The target is Rof, a transcriptional antiterminator from Acidithiobacillus.

Target sequence: MHSAYKPISCELHSALELAAMRRRPARLHMTDGSWQDGIILDVWTEQGREWLCLRRLDGDVEIDLTHIQQVQENTAS

Starting nanobody (numbered sequentially along the chain): QVQLQESGGGLVQPGGSLRLSCAASGSISSLLLVGWYRQPPGKQREWVATIWLNGILEYADSVKGRFAISRDNAKNTVYLQMNDLKPEDTAVYYCNAWGGSIDSWGQGTQVTVSS

A model of the two together, with the target as the first chain:
Amino acid sequence: MHSAYKPISCELHSALELAAMRRRPARLHMTDGSWQDGIILDVWTEQGREWLCLRRLDGDVEIDLTHIQQVQENTAS
Amino acid sequence: QVQLQESGGGLVQPGGSLRLSCAASGSISSLLLVGWYRQPPGKQREWVATIWLNGILEYADSVKGRFAISRDNAKNTVYLQMNDLKPEDTAVYYCNAWGGSIDSWGQGTQVTVSS
């Protein structure tokens, strides 16, 4: 198993940025099989790694984007 | 399963007030959040306000100080009190209930602010 940094797909990254811009609630399916529910406040790059800030009921948490398998955001048009 | 129905929209003059209601067919006390969104004519739907399960309130900058979101759990209803209304507030207003596997929208209520 490699420890080298492997960025997420452009498709997933764009979905996360859109969710943050829209301030829609989102469910993040994490690579460990868990879920994280909240509102994505910001997405950024720091020292070659990508991060987001997720506002959860119990506080804000910073998440490494590589720990996210999928984002679920339902926006009716 | 939660079904939502918005009401309270209408025609009002600038500076006026309206109170929107979002009535739920099921309990909203276990949902993570309920939000109000609006779609102005010819524009994309935009976020307005959110009330969290623990009572935290958030507002878009354009409505801070003029709008107030609140919840009555006994009536399974979320309210949006809109004061000092402006023509720019003209839109169809939607509520959204979200939590766990629930992501429910109402059909919307029209708010028109016109002299």
């Amino acid at each position: 198993m490699h420890s080298a940094y492997k960025p997420i797909s452009c498709e997933l990254h764009s979905a996360l940025e859109l969710a943050a811009m829209r301030r829609r609630p989102a469910r993040l399916h994490m690579t460990d099989g868990s879920w994280q529910d909240g509102i994505i406040l910001d997405v950024w790059t720091e020292q070659g790694r990508e991060w987001l800030c997720l506002r959860r009921l119990d506080g804000d948490v910073e998440i490494d984007l590589t720990h996210i398998q999928q984002v679920q955001e339902n926006t009716a048009s | 399963q939660v079904q939502l129905q918005e009401s309270g929209g209408g025609l009002v003059q600038p500076g006026g007030s309206l109170r929107l209601s979002c009535a739920a067919s099921g309990s909203i006390s276990s949902l993570l959040l309920v939000g109000w969104y609006r779609q102005p004519p010819g524009k994309q739907r935009e976020w307005v306000a959110t009330i969290w399960l623990n009572g935290i309130l958030e507002y878009a900058d354009s409505v801070k100080g003029r709008f107030a979101i609140s919840r009555d759990n006994a009536k399974n209803t979320v309210y949006l009190q809109m004061n000092d209304l402006k023509p720019e507030d003209t839109a169809v207003y939607y509520c959204n209930a979200w939590g766990g596997s629930i992501d429910s929208w109402g059909q919307g209520t029209q708010v028109t602010v016109s002299s």

All structures and effects on binding described here are computed, and none has been tested experimentally.

## Trial 1: Asn96→Trp

Asn96, in the binder's CDR3, hydrogen-bonds to target Arg24. With tryptophan in its place, predicted affinity decreases sharply, and the starting design remains the template. The variant cannot be placed reliably on the target, so its contacts are unknown. The indole ring may be too large for the space next to Arg24.

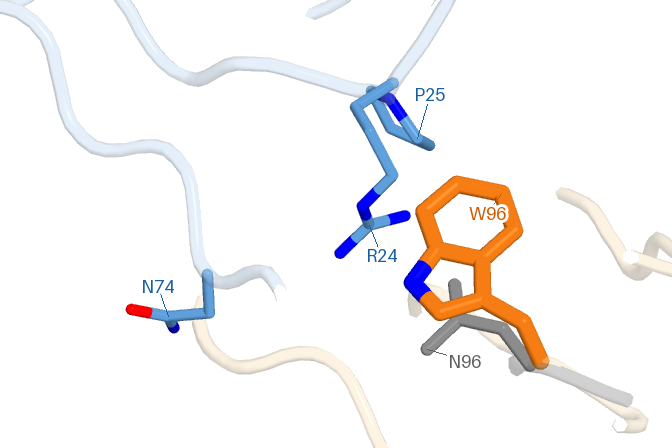
Asn96→Trp laid onto the template's pose near target Arg24, Pro25 and Asn74, with the old side chain gray, the new one orange and target residues blue. Only one of the repeated predictions is pictured each time, with dashes for its possible hydrogen bonds; the discussion ignores those that don't recur across predictions.

## Trial 2: Trp98→Phe

Trp98, also in CDR3, rests against target Pro25, Ala26 and Asp37. Phenylalanine is predicted to be beneficial, and this variant becomes the template. Phe98 keeps those contacts and also touches Arg27. Elsewhere, binder Asp103 gains a hydrogen bond to the backbone of target Asn74, while Asn96 loses its bond to Arg24. The smaller ring probably sits more comfortably on this patch while still offering a flat face.

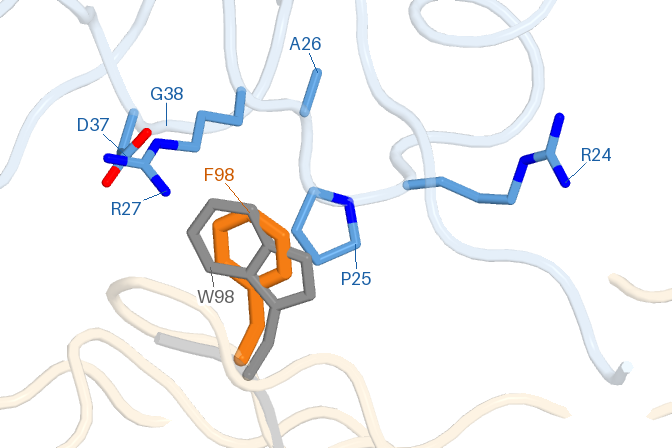
Trp98→Phe beside target Pro25, Ala26, Arg27 and Asp37.

## Trial 3: Asn54→Met/Asn96→Ala

Binder Asn54, in CDR2, lies against target Leu57, and Asn96 now only grazes target Pro25. Replacing both is predicted to be very damaging, and the template is kept. No dependable binding pose emerges. Both mutations remove a polar amide, but the loss cannot be assigned to either one.

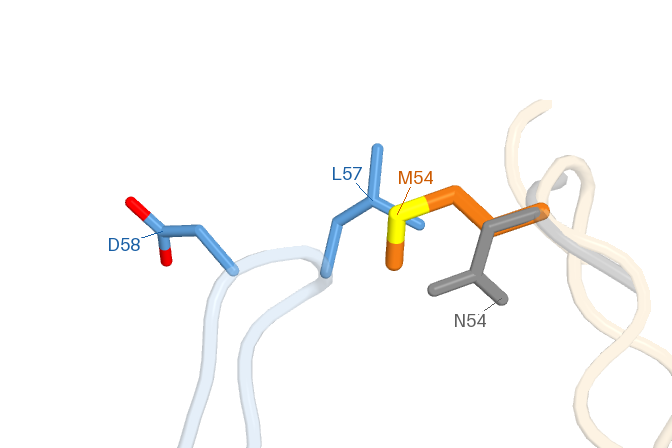
Asn54→Met superposed on the template's pose, near target Leu57 and Asp58.

## Trial 4: Glu58→Gln

In CDR2, binder Glu58 forms a salt bridge with target Arg55. The glutamine variant is far inferior by the score and is set aside. Its placement on the target is uncertain. Glutamine has almost the same shape as glutamate but no charge, which suggests that pairing an acid with Arg55 matters.

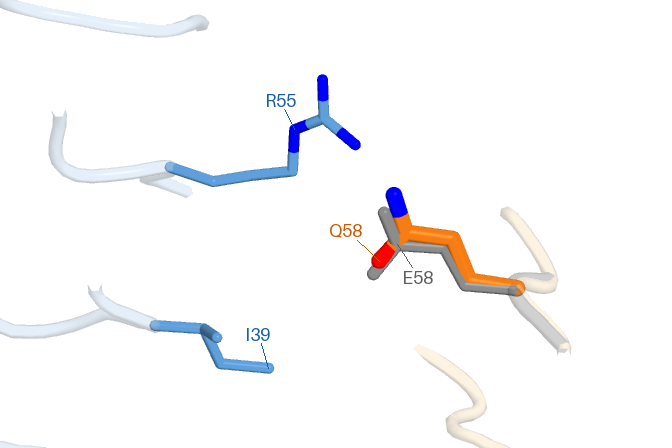
Glu58→Gln shown on the template's pose with target Ile39 and Arg55.

## Trial 5: Thr50→Val

Thr50 of the binder's CDR2 makes only glancing contact with target Ile39. Predicted affinity decreases with valine, so the threonine stays. Val50 has no persistent contact with the target, and the interface offers little explanation. Because the mutation exchanges a hydroxyl for a methyl at similar size, the hydroxyl may help support the binder's own structure.

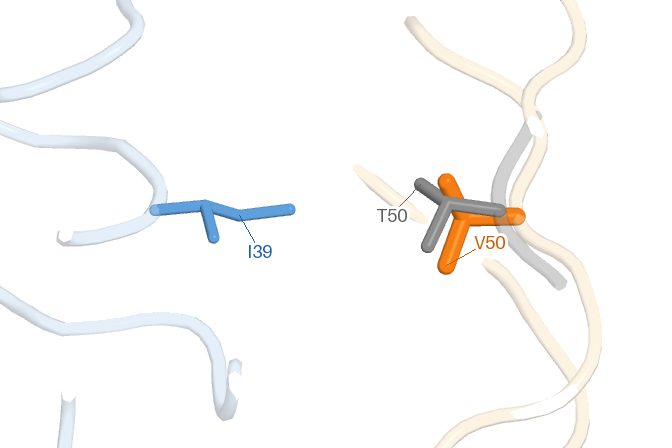
Thr50→Val near target Ile39.

## Trial 6: Leu33→Phe/Asn54→Asp

Binder Leu33, in CDR1, covers the nonpolar side chains of target Pro25 and Ile39, while Asn54 touches Leu57. The pair of mutations is predicted to be strongly deleterious, leaving the template unchanged. The modeled complex is too uncertain to read contacts from. A larger ring could crowd the nonpolar patch, or a new charge could sit poorly beside Leu57, and this trial cannot separate the two.

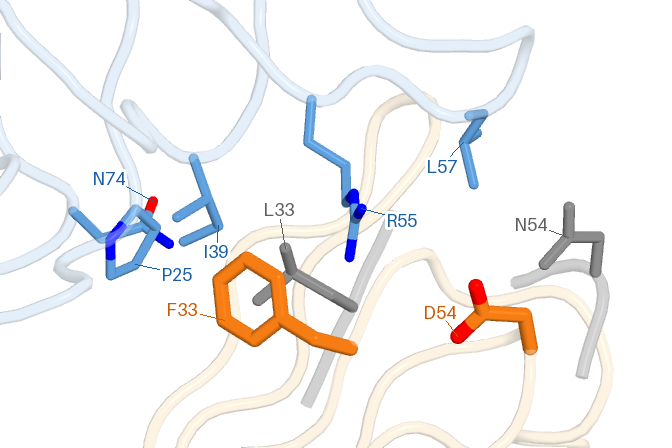
Leu33→Phe/Asn54→Asp with target Pro25, Ile39, Arg55 and Leu57.

## Trial 7: Asn54→Val

This time binder Asn54, the neighbor of target Leu57, changes alone. Predicted affinity decreases steeply, and valine is not adopted. No reliable pose is found, even though a nonpolar residue might seem suited to a leucine. Asparagine can hydrogen-bond to the Leu57 backbone, as it does in the starting design, and it accommodates tight turns that β-branched valine resists. Losing either property could also have contributed to the methionine and aspartate results.

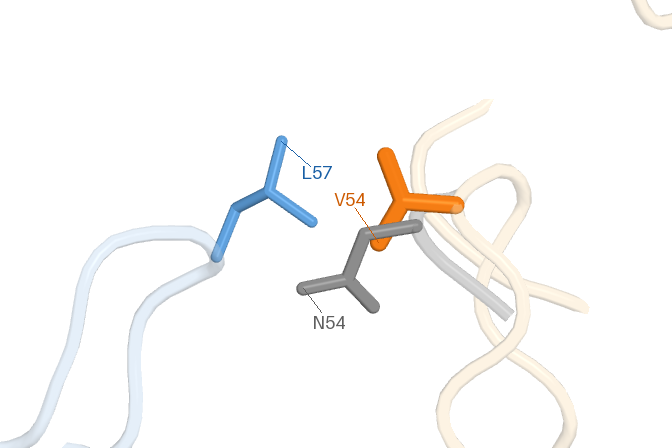
Asn54→Val overlaid on the template's pose next to target Leu57.

## Trial 8: Leu53→Ile

Leu53, the preceding residue in CDR2, also leans on target Leu57. Isoleucine is predicted to be neutral, and the template retains leucine. Ile53 makes the same contact, so this position seems to accept a similarly sized aliphatic side chain with different branching.

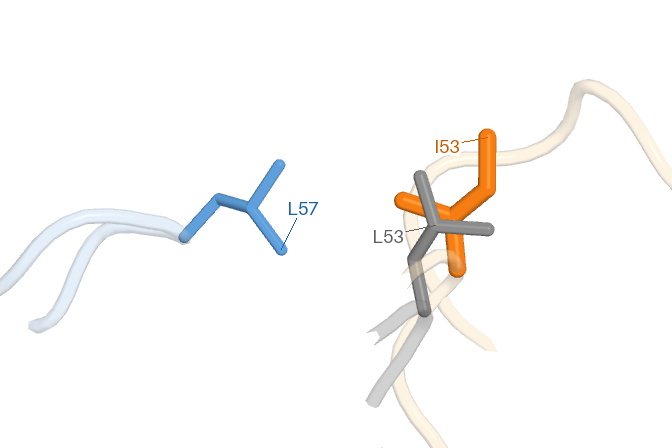
Leu53→Ile beside target Leu57.

## Trial 9: Phe98→Asp

The ring of binder Phe98 spans target Pro25, Ala26, Arg27 and Asp37. Aspartate here is predicted to be highly damaging and is not carried forward. The variant has no well-defined pose. Although an acid could in principle pair with Arg27, it gives up the ring's packing surface and would bring negative charge close to Asp37.

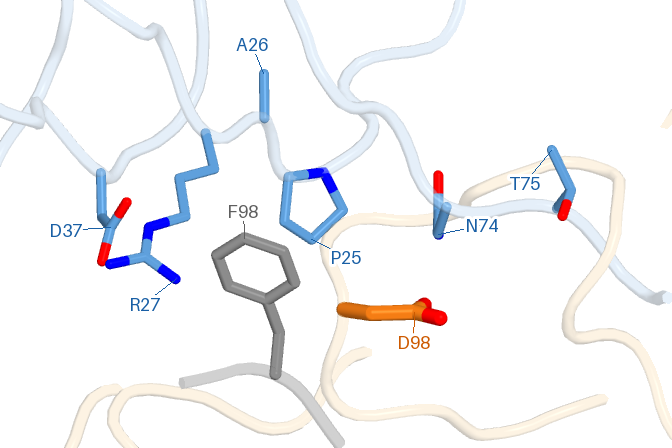
Phe98→Asp placed on the template's pose, near target Pro25, Ala26, Arg27 and Asp37.

## Trial 10: Phe98→Met

Methionine now replaces the same binder ring, which lies over target Pro25, Ala26, Arg27 and Asp37. By the score this variant is far inferior, and Phe98 stays. Again the binder's position is unresolved. Since methionine is nonpolar but flexible, hydrophobicity alone appears insufficient, and the patch probably favors a rigid aromatic face.

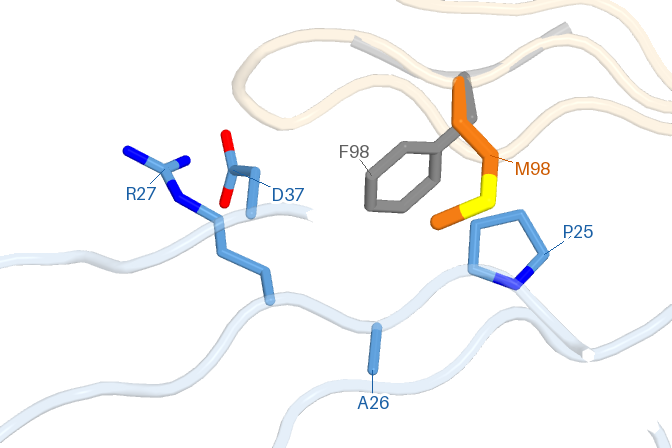
Phe98→Met laid onto the template's pose with target Pro25, Ala26, Arg27 and Asp37.

## Trial 11: Glu58→Tyr

Binder Glu58, the salt-bridge partner of target Arg55, is changed to tyrosine. A large decrease in predicted affinity follows, and the template stands. Modeling yields no trustworthy arrangement of the two proteins. Tyrosine can stack against arginine, but as with glutamine, a neutral side chain seems unable to substitute for the charge.

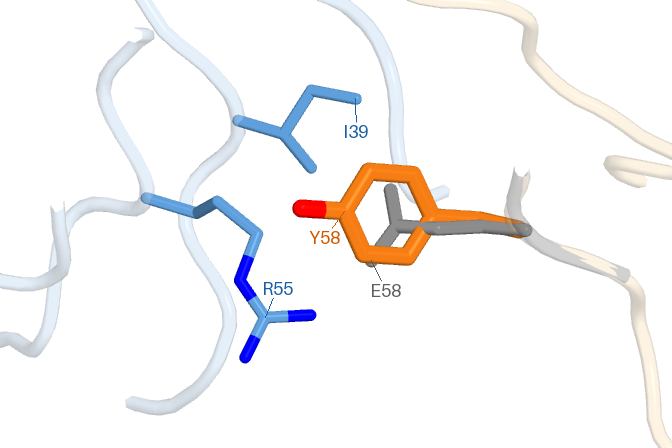
Glu58→Tyr superposed on the template's pose, near target Ile39 and Arg55.

## Trial 12: Asp103→Glu

Asp103, in the binder's CDR3, touches target Asn74 and hydrogen-bonds to its backbone. Predicted affinity increases with glutamate, making this the new template. Glu103 forms a salt bridge with target Arg24, a pairing that aspartate had in the starting design, and stays against Asn74 with a backbone hydrogen bond. The extra methylene probably helps the acid reach Arg24 without leaving Asn74. The gain comes despite the loss of a hydrogen bond from the backbone of binder Gly100 to target Arg27.

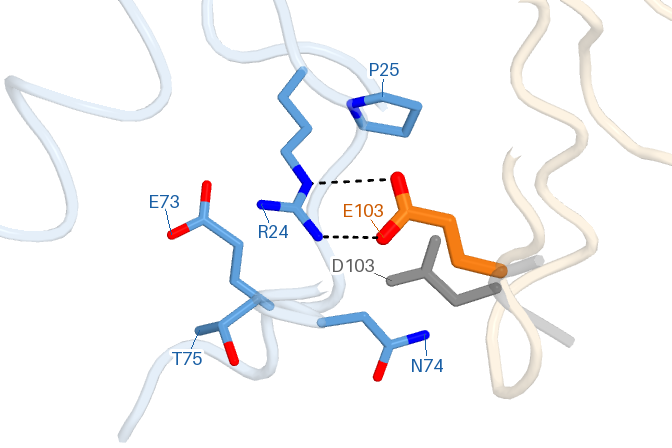
Asp103→Glu with target Arg24, Pro25 and Asn74.

## Trial 13: Glu58→Asp/Ser101→Gly

In the current template, binder Glu58 forms salt bridges with both target Arg23 and Arg55, and Ser101 in CDR3 hydrogen-bonds through its backbone to target Gln72. The combination is predicted to be advantageous, and both mutations enter the template. Asp58 keeps only the Arg55 bridge, Gly101 preserves the Gln72 bond, and Glu103 gains contact with target Pro25. The shorter acid may fit better, or glycine may let CDR3 settle closer, but neither mutation is tested alone.

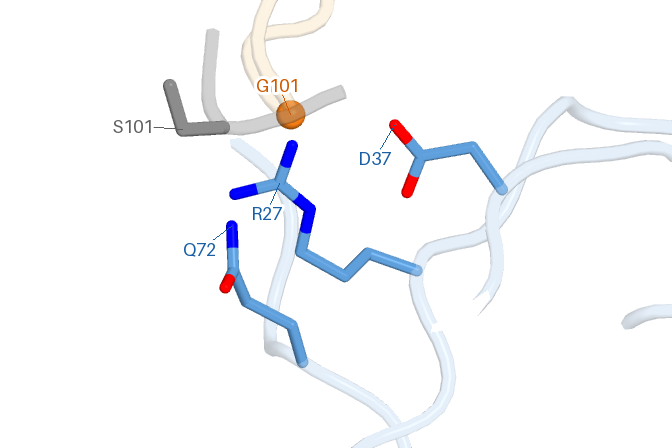
Ser101→Gly near target Arg27, Asp37 and Gln72.

## Trial 14: Thr50→Met

Binder Thr50 still just brushes target Ile39. Methionine is predicted to be deleterious and is dropped. Met50 does pack against Ile39, but binder Glu103 loses its contact with target Pro25, so the longer side chain may shift the binder slightly. Both valine and methionine lack the threonine hydroxyl, which is consistent with a preference for a small polar residue here.

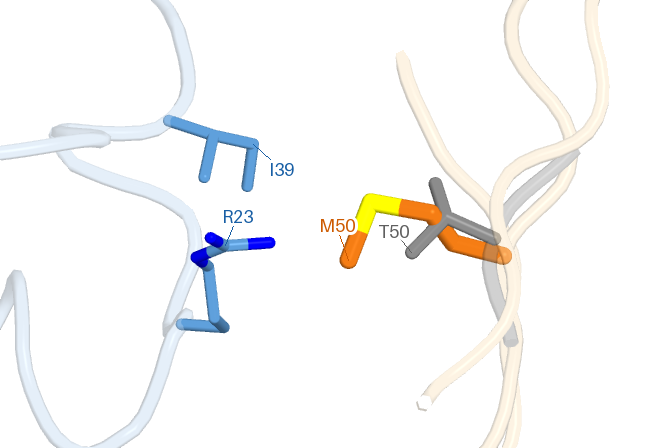
Thr50→Met with target Arg23 and Ile39.

## Trial 15: Leu33→Ala/Asp58→Glu

Binder Leu33 sits on target Pro25 and Ile39, and Asp58 pairs with target Arg55. With both mutated, predicted affinity decreases greatly, and the template is retained. The variant lacks a credible pose. Glutamate at position 58 was compatible with earlier templates, so the likelier cause is alanine leaving the nonpolar patch uncovered, although this trial does not isolate it.

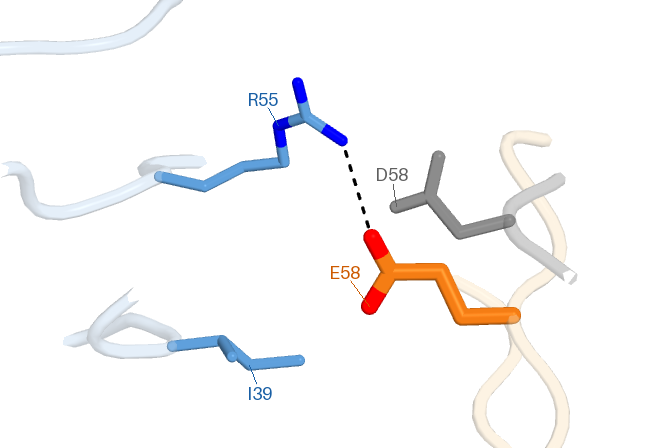
Asp58→Glu near target Ile39 and Arg55.

## Trial 16: Leu32→Ile/Leu53→Pro

Leu32, in the binder's CDR1, contacts target Asp37 and Leu57, and Leu53 meets Leu57 from CDR2. The double mutant is markedly inferior by the score, and neither change is kept. Pro53 still touches Leu57, but Ile32 makes no lasting contact. Binder Tyr37, Phe98 and Glu103 also lose packing against target Arg23, Ala26 and Pro25, respectively. Altered branching in CDR1, a proline constraining CDR2, or both may disturb the seating of the whole binding face.

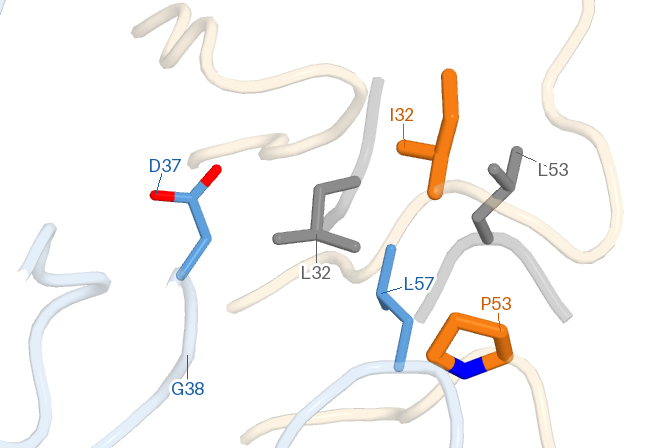
Leu32→Ile/Leu53→Pro with target Asp37, Gly38 and Leu57.

## Trial 17: Leu33→Arg

Here the only change is at binder Leu33, over target Pro25 and Ile39. Arginine is predicted to be severely damaging, so leucine remains. No convincing complex is obtained. The mutation would put a long, charged side chain on a nonpolar patch, and the arginines of the surrounding target surface may repel it as well.

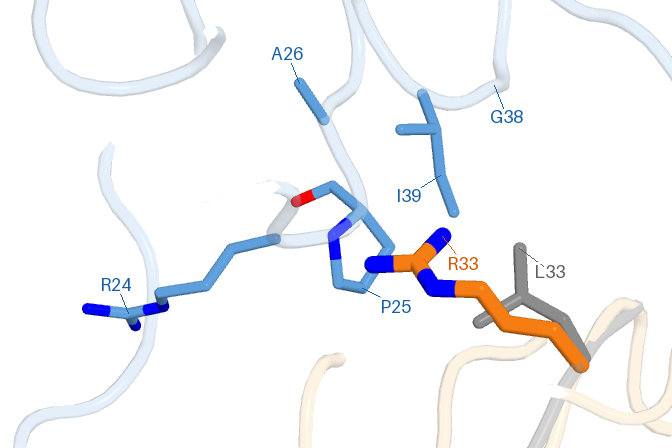
Leu33→Arg overlaid on the template's pose, near target Arg24, Pro25 and Ile39.

## Trial 18: Leu33→Phe/Glu103→Asn

Binder Leu33 contacts target Pro25 and Ile39, while Glu103 forms a salt bridge with Arg24, touches Pro25 and Asn74, and hydrogen-bonds to Asn74. Predicted affinity decreases substantially, and the template is unchanged.

Phe33 keeps leucine's contacts and adds target Gly38. Asn103 loses Arg24 and Asn74, instead bonding to the backbones of Pro25 and Ala76 and touching Pro25 and Thr75. In the binder's framework, Tyr37 and Trp105 both come off Arg24, while Trp105 meets Thr75 and Gln44 meets Arg22. The new contacts apparently do not make up for releasing Arg24. Phe33 may share the blame, since it also appeared in the unfavorable pair of trial 6.

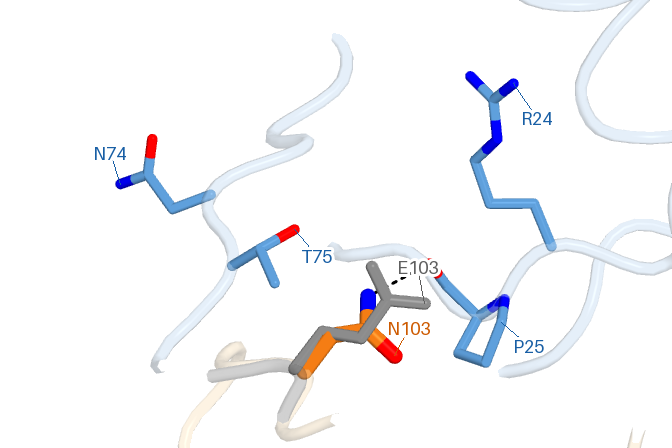
Glu103→Asn with target Arg24, Pro25, Asn74 and Thr75.

## Trial 19: Phe98→Trp

Binder Phe98, which now rests on target Pro25, Ala26 and Asp37, is returned to the original tryptophan. The reversion is predicted to be deleterious, and the template keeps phenylalanine. Trp98 adds contact with Arg27 and a hydrogen bond to Asp37, but binder Glu103 loses its packing on Pro25. The larger ring may displace nearby parts of CDR3, at a cost that outweighs the added contacts. This agrees with the preference seen in trial 2.

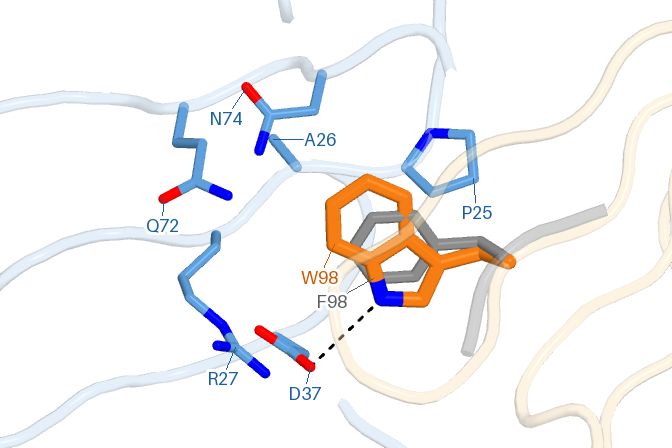
Phe98→Trp beside target Pro25, Ala26, Arg27 and Asp37.

## Final design and what the target favors

The best design is the template from trial 13, carrying Glu58→Asp/Trp98→Phe/Ser101→Gly/Asp103→Glu. Its predicted affinity is much higher than that of the starting design, although the modeled interface is only moderately certain.

Final sequence: QVQLQESGGGLVQPGGSLRLSCAASGSISSLLLVGWYRQPPGKQREWVATIWLNGILDYADSVKGRFAISRDNAKNTVYLQMNDLKPEDTAVYYCNAFGGGIESWGQGTQVTVSS

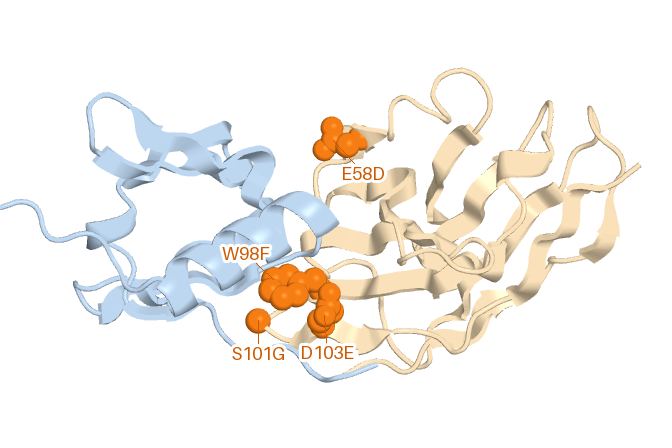
The whole final complex, with the target pale blue, the binder pale orange and the side chains that differ from the start shown as orange spheres.

The predictions favor a binder that covers the target's nonpolar patches and meets its flanking arginines with acids. Target Pro25 and Ile39 are best served by leucine at binder position 33, and the Pro25, Ala26 and Asp37 surface by a compact aromatic ring at 98, with phenylalanine ahead of tryptophan. Target Arg55 calls for a negative charge at 58, and Arg24 pairs best with glutamate at 103. Glycine at 101 keeps a backbone bond to Gln72, though its benefit is seen only together with Asp58.

Around target Leu57, the models favor keeping binder Leu32, leucine or isoleucine at 53, and Asn54 with its hydrogen bond to the target backbone. Binder Trp52 lies across Ile39, Arg55, Arg56 and Leu57, and framework residues Tyr37, Trp47 and Trp105 pack around Arg23 and Arg24, but none of these binder residues was varied.

The changes to avoid, according to the predictions, are neutralizing the acid at 58, putting arginine at 33 or tryptophan at 96, removing the ring at 98, and replacing Thr50 or Asn54 with a nonpolar residue. Shrinking or enlarging Leu33 and neutralizing 103 also look unfavorable, though these were tried only in pairs. An added contact is not enough in itself, as several variants gain one while loosening their hold on Arg24 or Pro25 and are predicted to bind less well.